A lone arginine stands out at this site on an NAD(FAD)-dependent dehydrogenase from Alphaproteobacteria. It is the only charged residue in a patch of methionines, prolines and leucines, edged by a loop with two adjacent glycines.

The target sequence, which may be one domain of the enzyme: MTQLKPVSDRLYVAGQIAPEDFAVAAEKGVHMVICNRPDGENPDQPTAQQMAHWAKEHGLSFVHIPVAGGQITPDAIARMEQALKEGWRDNGRVLAYCLSGMRSTALWAAAMVASKRQGVADVMSAAQMAGYDLTPLAPMLHMLEAQRPS

The starting design, an 88-residue minibinder: GLFREAFSSGGDFDEVIRGLQEAARRIPDEADRYALMNLVLYFKYDPEARRRLERELERIASLPPEEAAEEFDRWMEEQFRKFKEAFR

Backbone model:
Amino acid sequence: MTQLKPVSDRLYVAGQIAPEDFAVAAEKGVHMVICNRPDGENPDQPTAQQMAHWAKEHGLSFVHIPVAGGQITPDAIARMEQALKEGWRDNGRVLAYCLSGMRSTALWAAAMVASKRQGVADVMSAAQMAGYDLTPLAPMLHMLEAQRPS
Amino acid sequence: GLFREAFSSGGDFDEVIRGLQEAARRIPDEADRYALMNLVLYFKYDPEARRRLERELERIASLPPEEAAEEFDRWMEEQFRKFKEAFR
Repeated sequence: MTQLKPVSDRLYVAGQIAPEDFAVAAEKGVHMVICNRPDGENPDQPTAQQMAHWAKEHGLSFVHIPVAGGQITPDAIARMEQALKEGWRDNGRVLAYCLSGMRSTALWAAAMVASKRQGVADVMSAAQMAGYDLTPLAPMLHMLEAQRPS
Repeated sequence: GLFREAFSSGGDFDEVIRGLQEAARRIPDEADRYALMNLVLYFKYDPEARRRLERELERIASLPPEEAAEEFDRWMEEQFRKFKEAFR
């Protein structure tokens, strides 16, 4: 029953999903689920390994790119870029989740800006429409946008 | 702790920003280092965040130096904690 929030026509973001949400994701054309939560963040959270098992039961691939609060590193950005490219193959959609969806949205935004797929204004607007205020990261996003072409 | 030395330069905004950037470079944990770097950029470039830091520096400017450094460290530790929590 977790709300899957579109930030583009090919990516949903969400807070912590439940096993039941994998079937819903598959029905929406999701091919890959990305977990942005470190294991052990809350005691009741499923491990990434358990989530990967449930994704496999629904024919979905699973990628674990853990991000702790505020830590959008160059490595996490690069891994997100690669995962999204793979998940989008053959017109697939991707579902990325963390506790609230904020980290997944922030990492997506950084990946789009770093890869020159979208500008800062566009990703911030899409995030806001999905309910996520990326204002505290706007300076980092602008610095990524100003860096050399990808 | 971590932020006391950033203030010891006299509380000027640009000097405090440089001090916070130096503090971030000394953090061994990569995740915390990037989180603080992003928070410092937020204070440097966002008008509302900048005003918040400037108001805190003004508030503590009249305190004895050691007390001002302690107050800044406590306030900045709280800002860092809140920043990381916003991205949970």

The binder's second helix lies along the site, while its fourth helix and tail approach that arginine, Arg103. Every change is made to the binder, starting from the best design so far, called the parent. All structures and outcomes here come from computation, and no affinity has been measured.

## Positions 41 and 88

What happens when Leu41 to Phe is paired with Arg88 to Glu? The mutant ranks lower. Phe41 keeps leucine's contact with the target's Met143 and adds Pro139, while Glu88 removes a positive charge near the target's Arg103 and gains a backbone hydrogen bond with Ser100. However, binder Asn38 loses Met140 and binder Lys84 loses Gly69. Neither change can be blamed alone.

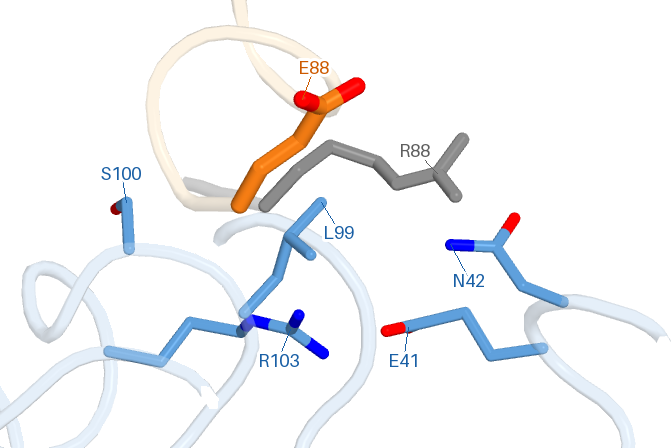
Arg88 to Glu, with the old side chain in gray, the new one in orange and target residues, including Leu99, Ser100 and Arg103, in blue. Each close-up shows one of several predicted models, with close polar atoms joined by dashes; some don't hold up in repeat predictions, and the text doesn't count them.

## Methionine at 87

Is Phe87 to Met a fair exchange? The model predicts a loss. The phenylalanine sits in the binder's tail, against the target's Gly69, Gly70, Met102, Ala106, Pro136 and Leu137. Methionine gives up Ala106, Pro136 and a backbone hydrogen bond to Arg103. A flexible chain probably fills this hollow less well than a flat ring.

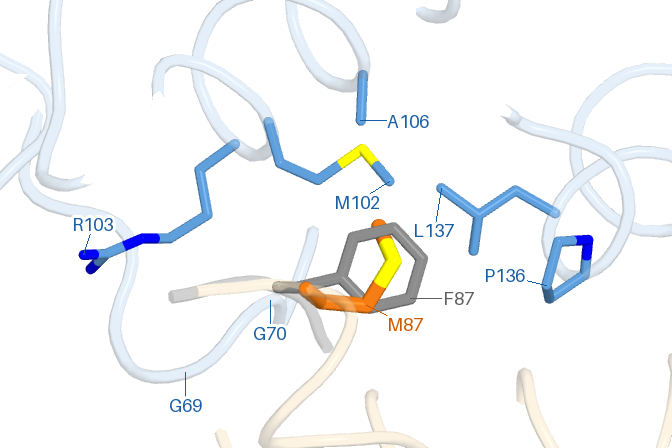
Phe87 to Met among target residues Gly69, Gly70, Met102, Ala106, Pro136 and Leu137.

## Arginine at 87

How does Phe87 to Arg fare? It ranks far lower, and the model cannot place the binder with confidence. The change would put a positive charge into largely nonpolar surroundings beside the target's Arg103, a likely source of trouble.

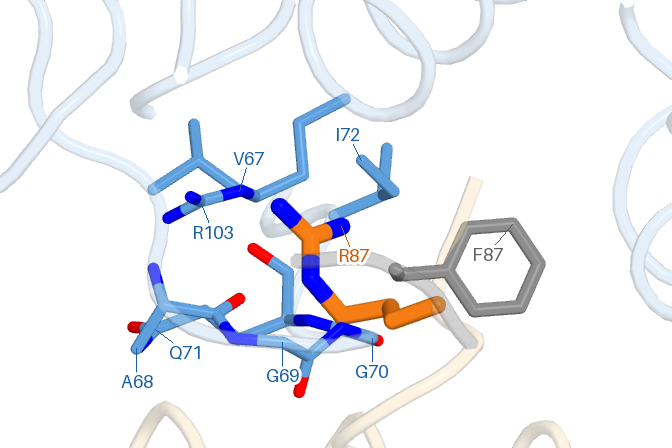
Phe87 to Arg, laid onto the parent's pose, near target residues Gly69, Gly70 and Arg103.

## Leucine at 31

What does Ala31 to Leu do? It is predicted to be strongly deleterious. In the parent, this small side chain on the second helix rests against the target's Gln71. The mutant has no reliable pose to inspect, but leucine may be too bulky for the gap.

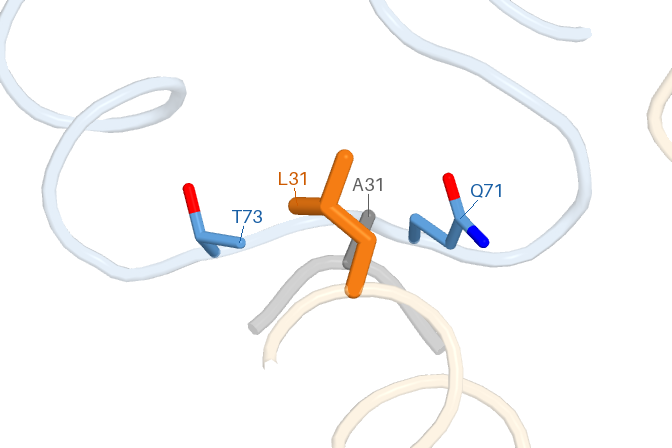
Ala31 to Leu beside target residues Gln71 and Thr73.

## Positions 83 and 87

What about Phe83 to Tyr together with Phe87 to Gln? The result is a large predicted loss, with no convincing pose. Both of the parent's rings touch the target's Pro136, and both replacements bring polar groups to that nonpolar contact. This may be the cost, though the share of each is unknown.

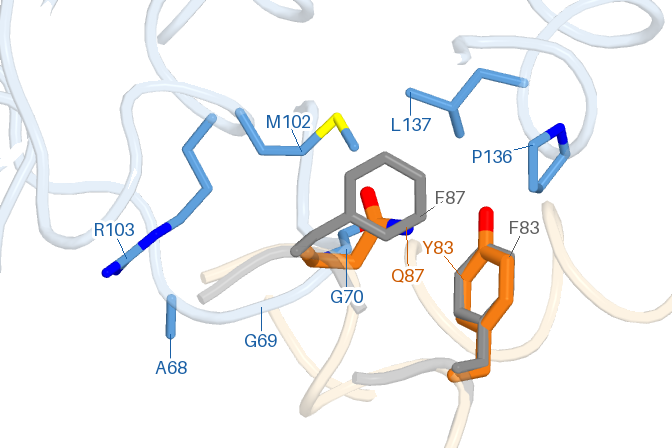
Phe83 to Tyr and Phe87 to Gln, laid onto the parent's pose, near target residues Gly70, Met102 and Pro136.

## Glutamine at 88

How does the model judge Arg88 to Gln? It predicts a gain, and this mutant becomes the parent. Like arginine, glutamine packs on the target's Leu99 and uses its backbone to hydrogen bond with Leu99 and Arg103. It adds a backbone bond with Ser100 and removes the like charge beside Arg103, which plausibly eases repulsion. Glutamate did these things too, but its effect was entangled with that of Phe41. Elsewhere, binder Leu41 picks up Met140, while Phe87 loses Pro136.

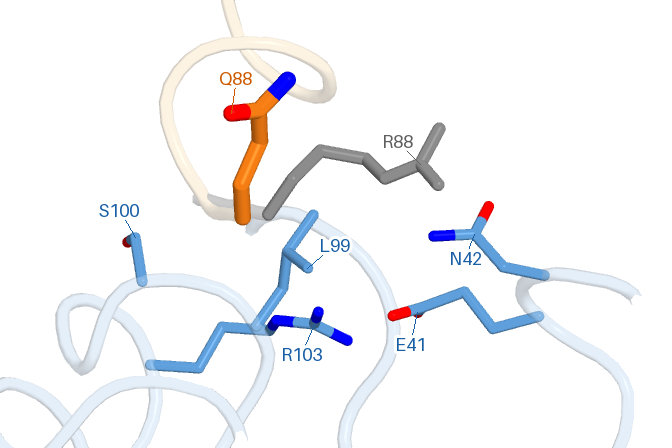
Arg88 to Gln beside target residues Leu99, Ser100 and Arg103.

## Leucines at 35 and 86

What comes of Ala35 to Leu plus Ala86 to Leu? By the model, this mutant is less likely to bind. Ala35 sat against the target's Gly70, which Leu35 only brushes, and Leu86 merely grazes Met102 and Pro136. Binder Leu41 also loses Met140. The added bulk buys no firm packing, though either change could be responsible.

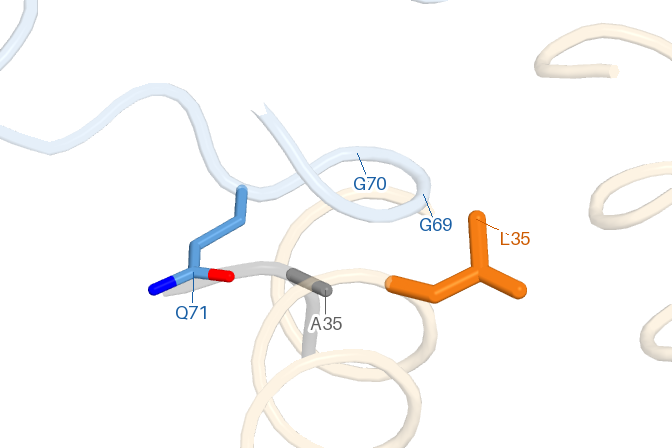
Ala35 to Leu beside target residues Gly69, Gly70 and Gln71.

## Methionine at 87, with Gln88

How does Phe87 to Met do in the current parent? It ranks far lower. This time methionine retains the ring's contacts with the target's Gly69, Gly70, Met102, Leu137 and Arg103, and only the contact between binder Leu41 and Met140 disappears. That hardly explains so large a drop, but touching the same residues need not mean fitting them equally well.

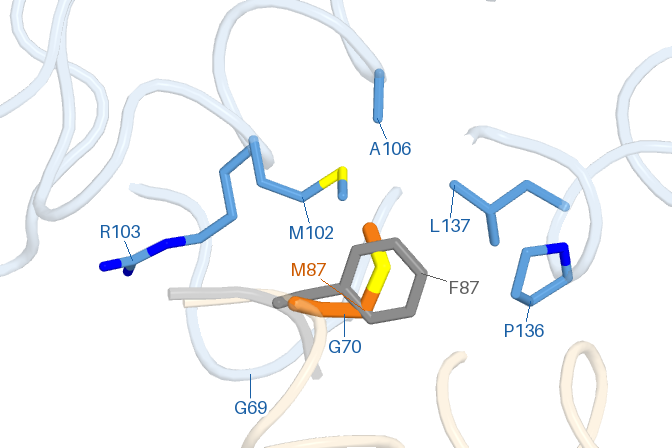
Phe87 to Met near target residues Gly69, Gly70, Met102, Arg103 and Leu137.

## Threonine at 41

What is the effect of Leu41 to Thr? The change is predicted to be harmful. Leucine reaches from the second helix to the target's Met140 and Met143, whereas threonine meets only Pro139. A short, polar side chain seems a poor partner for these greasy methionines.

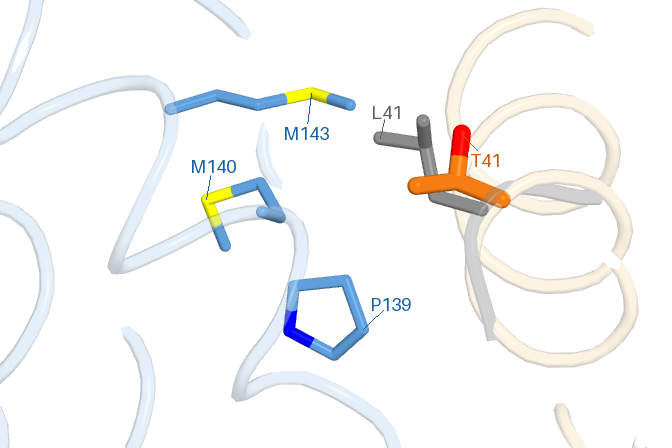
Leu41 to Thr facing target residues Pro139, Met140 and Met143.

## Valine at 41

And Leu41 to Val? Here the predicted loss is large. Valine touches the target's Pro139 and Met143 but misses Met140, and binder Asn38 loses both Leu137 and Met140. Since valine is nonpolar, hydrophobicity alone is not enough. Valine and threonine are both shorter than leucine and branch next to the backbone, which may cost reach and helix stability.

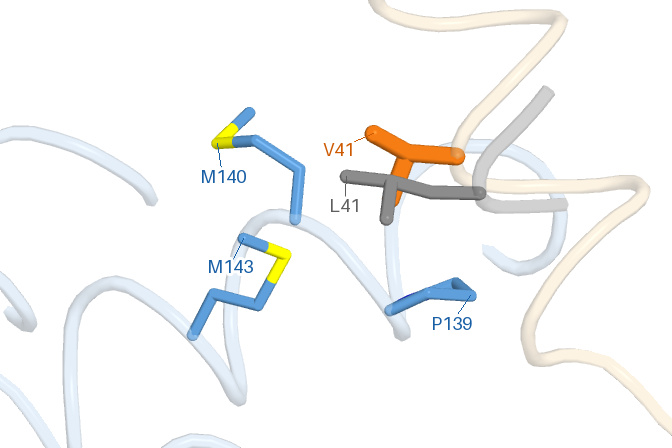
Leu41 to Val facing target residues Pro139, Met140 and Met143.

## Isoleucine at 34

Where does Tyr34 to Ile land? It ranks below the parent. The tyrosine, on the second helix, covers the target's Thr73 and Pro74, while isoleucine keeps only Thr73. Binder Glu30 also loses Thr73, and Leu41 loses Met140. Aromatic rings pack well against proline, so that pairing is probably missed.

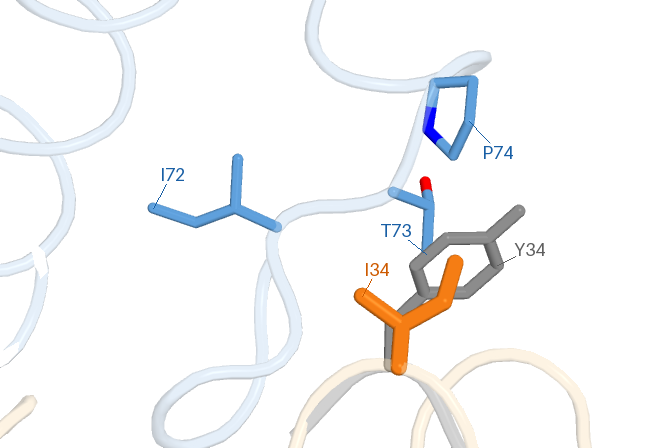
Tyr34 to Ile beside target residues Thr73 and Pro74.

## Glutamate at 31

What follows from Ala31 to Glu? It is predicted to be deleterious. Glutamate packs on the target's Gln71 just as alanine does, so the contacts offer no explanation. Taken with the leucine result, it suggests that this position dislikes larger side chains.

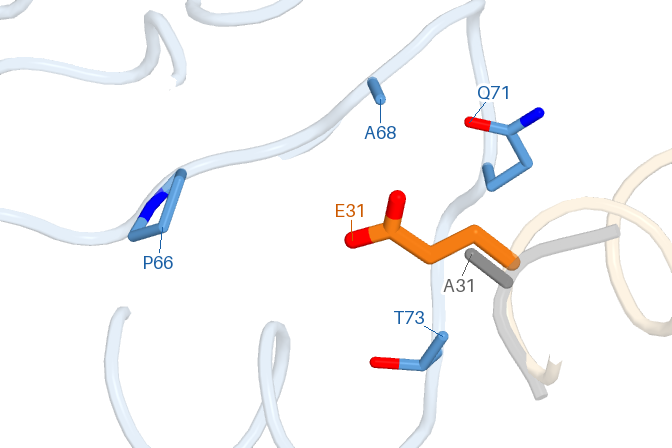
Ala31 to Glu near target residues Gln71 and Thr73.

## Methionine at 42

How does Tyr42 to Met turn out? The model finds it much less likely to bind. Tyrosine spans the target's Thr135 and Pro136, but methionine holds only Pro136. Binder Phe87 regains Pro136, yet Ala35 loses Gly70 and Leu41 loses Met140. The broad ring may help seat the whole second helix.

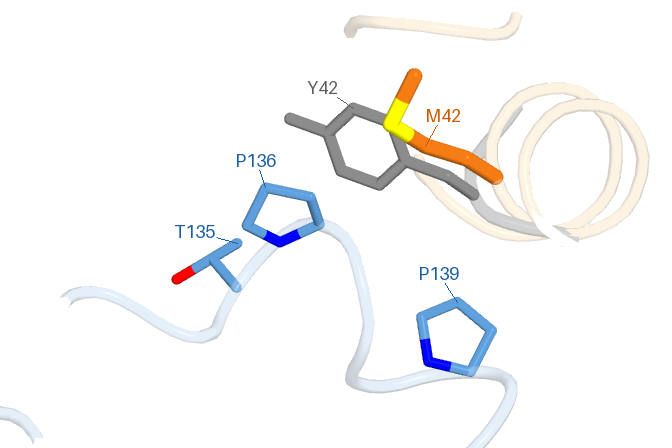
Tyr42 to Met beside target residues Thr135, Pro136 and Pro139.

## Aspartate at 87

What does the model make of Phe87 to Asp? It predicts a heavy loss and finds no trustworthy pose. A negative charge might seem a match for the target's Arg103, but the parent bonds to that arginine through the backbone here. The side chain's job appears to be nonpolar packing, for which aspartate is ill suited.

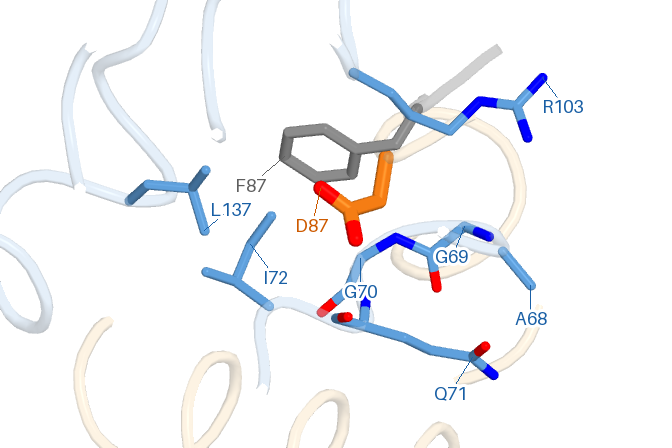
Phe87 to Asp, laid onto the parent's pose, near target residues Gly70, Arg103 and Leu137.

## Serine at 34

Does Tyr34 to Ser make a difference? Yes, it ranks far lower. Serine touches the target's Gln71 but abandons both Thr73 and Pro74, and binder Leu41 loses Met140. The order of tyrosine, then isoleucine, then serine matches how much of this patch each covers.

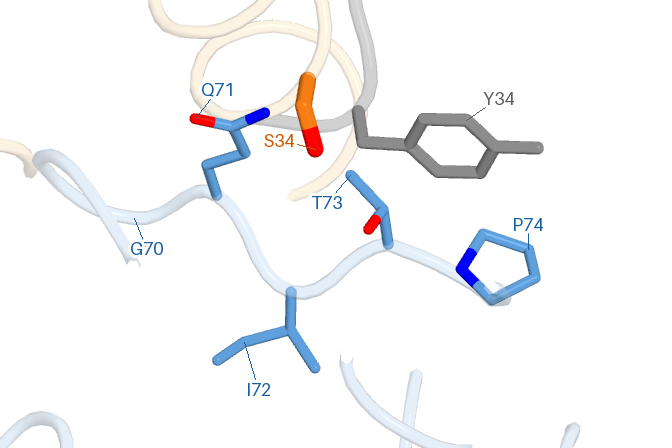
Tyr34 to Ser near target residues Gln71, Thr73 and Pro74.

## Glutamate at 32

What does Asp32 to Glu bring? It is predicted to be beneficial and is carried forward alongside Gln88. Both acids hydrogen bond to the target's Gln71, and binder Glu30 loses Thr73, so the contacts do not account for the gain. Glutamate's longer reach or greater liking for helices may contribute.

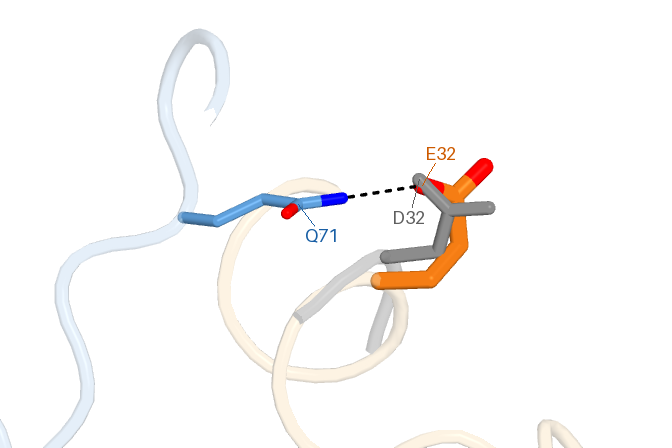
Asp32 to Glu beside the target's Gln71.

## Arginine at 86

Does Ala86 to Arg matter? It is predicted to be neutral, and the parent keeps its alanine. Ala86, on the fourth helix, scarcely reaches the target's Met102, while arginine lies against Pro136. This position seems peripheral enough to accept a long, charged side chain without profiting from it.

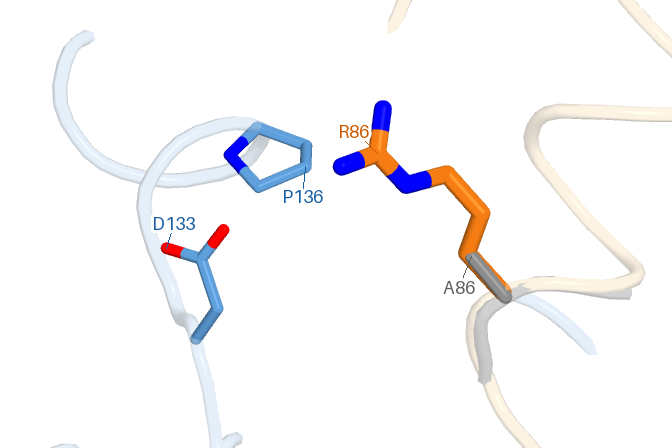
Ala86 to Arg near target residues Asp133 and Pro136.

## Glycines at 31 and 35

What happens with Ala31 to Gly and Ala35 to Gly together? The pair ranks higher and is kept. The alanines packed against the target's loop at Gly70 and Gln71, which the glycines only skim. Meanwhile binder Glu30 regains Thr73, Phe83 gains Gly70 and Phe87 regains Pro136. Glycine usually destabilizes a helix, but here the missing methyl groups may let the binder settle closer. Neither change is tested alone.

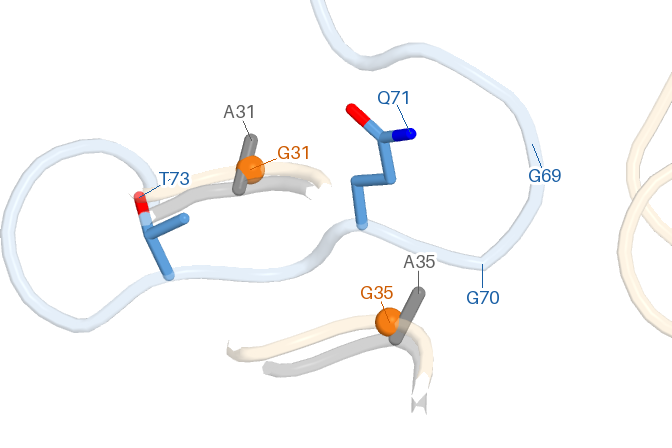
Ala31 to Gly and Ala35 to Gly beside target residues Gly70, Gln71 and Thr73.

## What this target wants

The best design carries Ala31 to Gly, Asp32 to Glu, Ala35 to Gly and Arg88 to Gln. It ranks far above the start, with a confidently predicted interface.

Its sequence: GLFREAFSSGGDFDEVIRGLQEAARRIPDEGERYGLMNLVLYFKYDPEARRRLERELERIASLPPEEAAEEFDRWMEEQFRKFKEAFQ

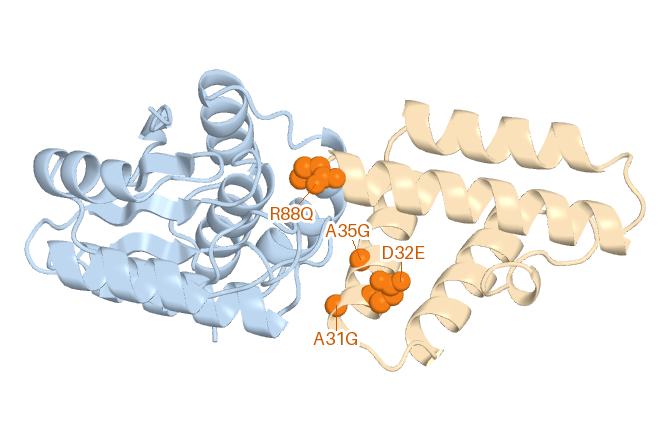
The whole final complex, with the target in pale blue, the binder in pale orange and the side chains that differ from the start as orange spheres.

The predictions favor rings at three binder positions: Phe87 between the target's glycine loop and Met102, Tyr34 over Thr73 and Pro74, and Tyr42 over Thr135 and Pro136. Leucine suits position 41, reaching Met140 and Met143. Binder Glu30, Asn38, Tyr45, Phe83 and Lys84 add supporting contacts, though none is tested alone.

Along the target's loop from Gly69 to Gln71, the model prefers a glycine pair at binder positions 31 and 35, with glutamate at 32. At position 88 it favors neutral glutamine, whose backbone bonds to Leu99, Ser100 and Arg103. The predictions argue against bulk at 31, short branched side chains at 41, giving up any of the three rings, either charge at 87, and a positive side chain at 88, next to the target's arginine.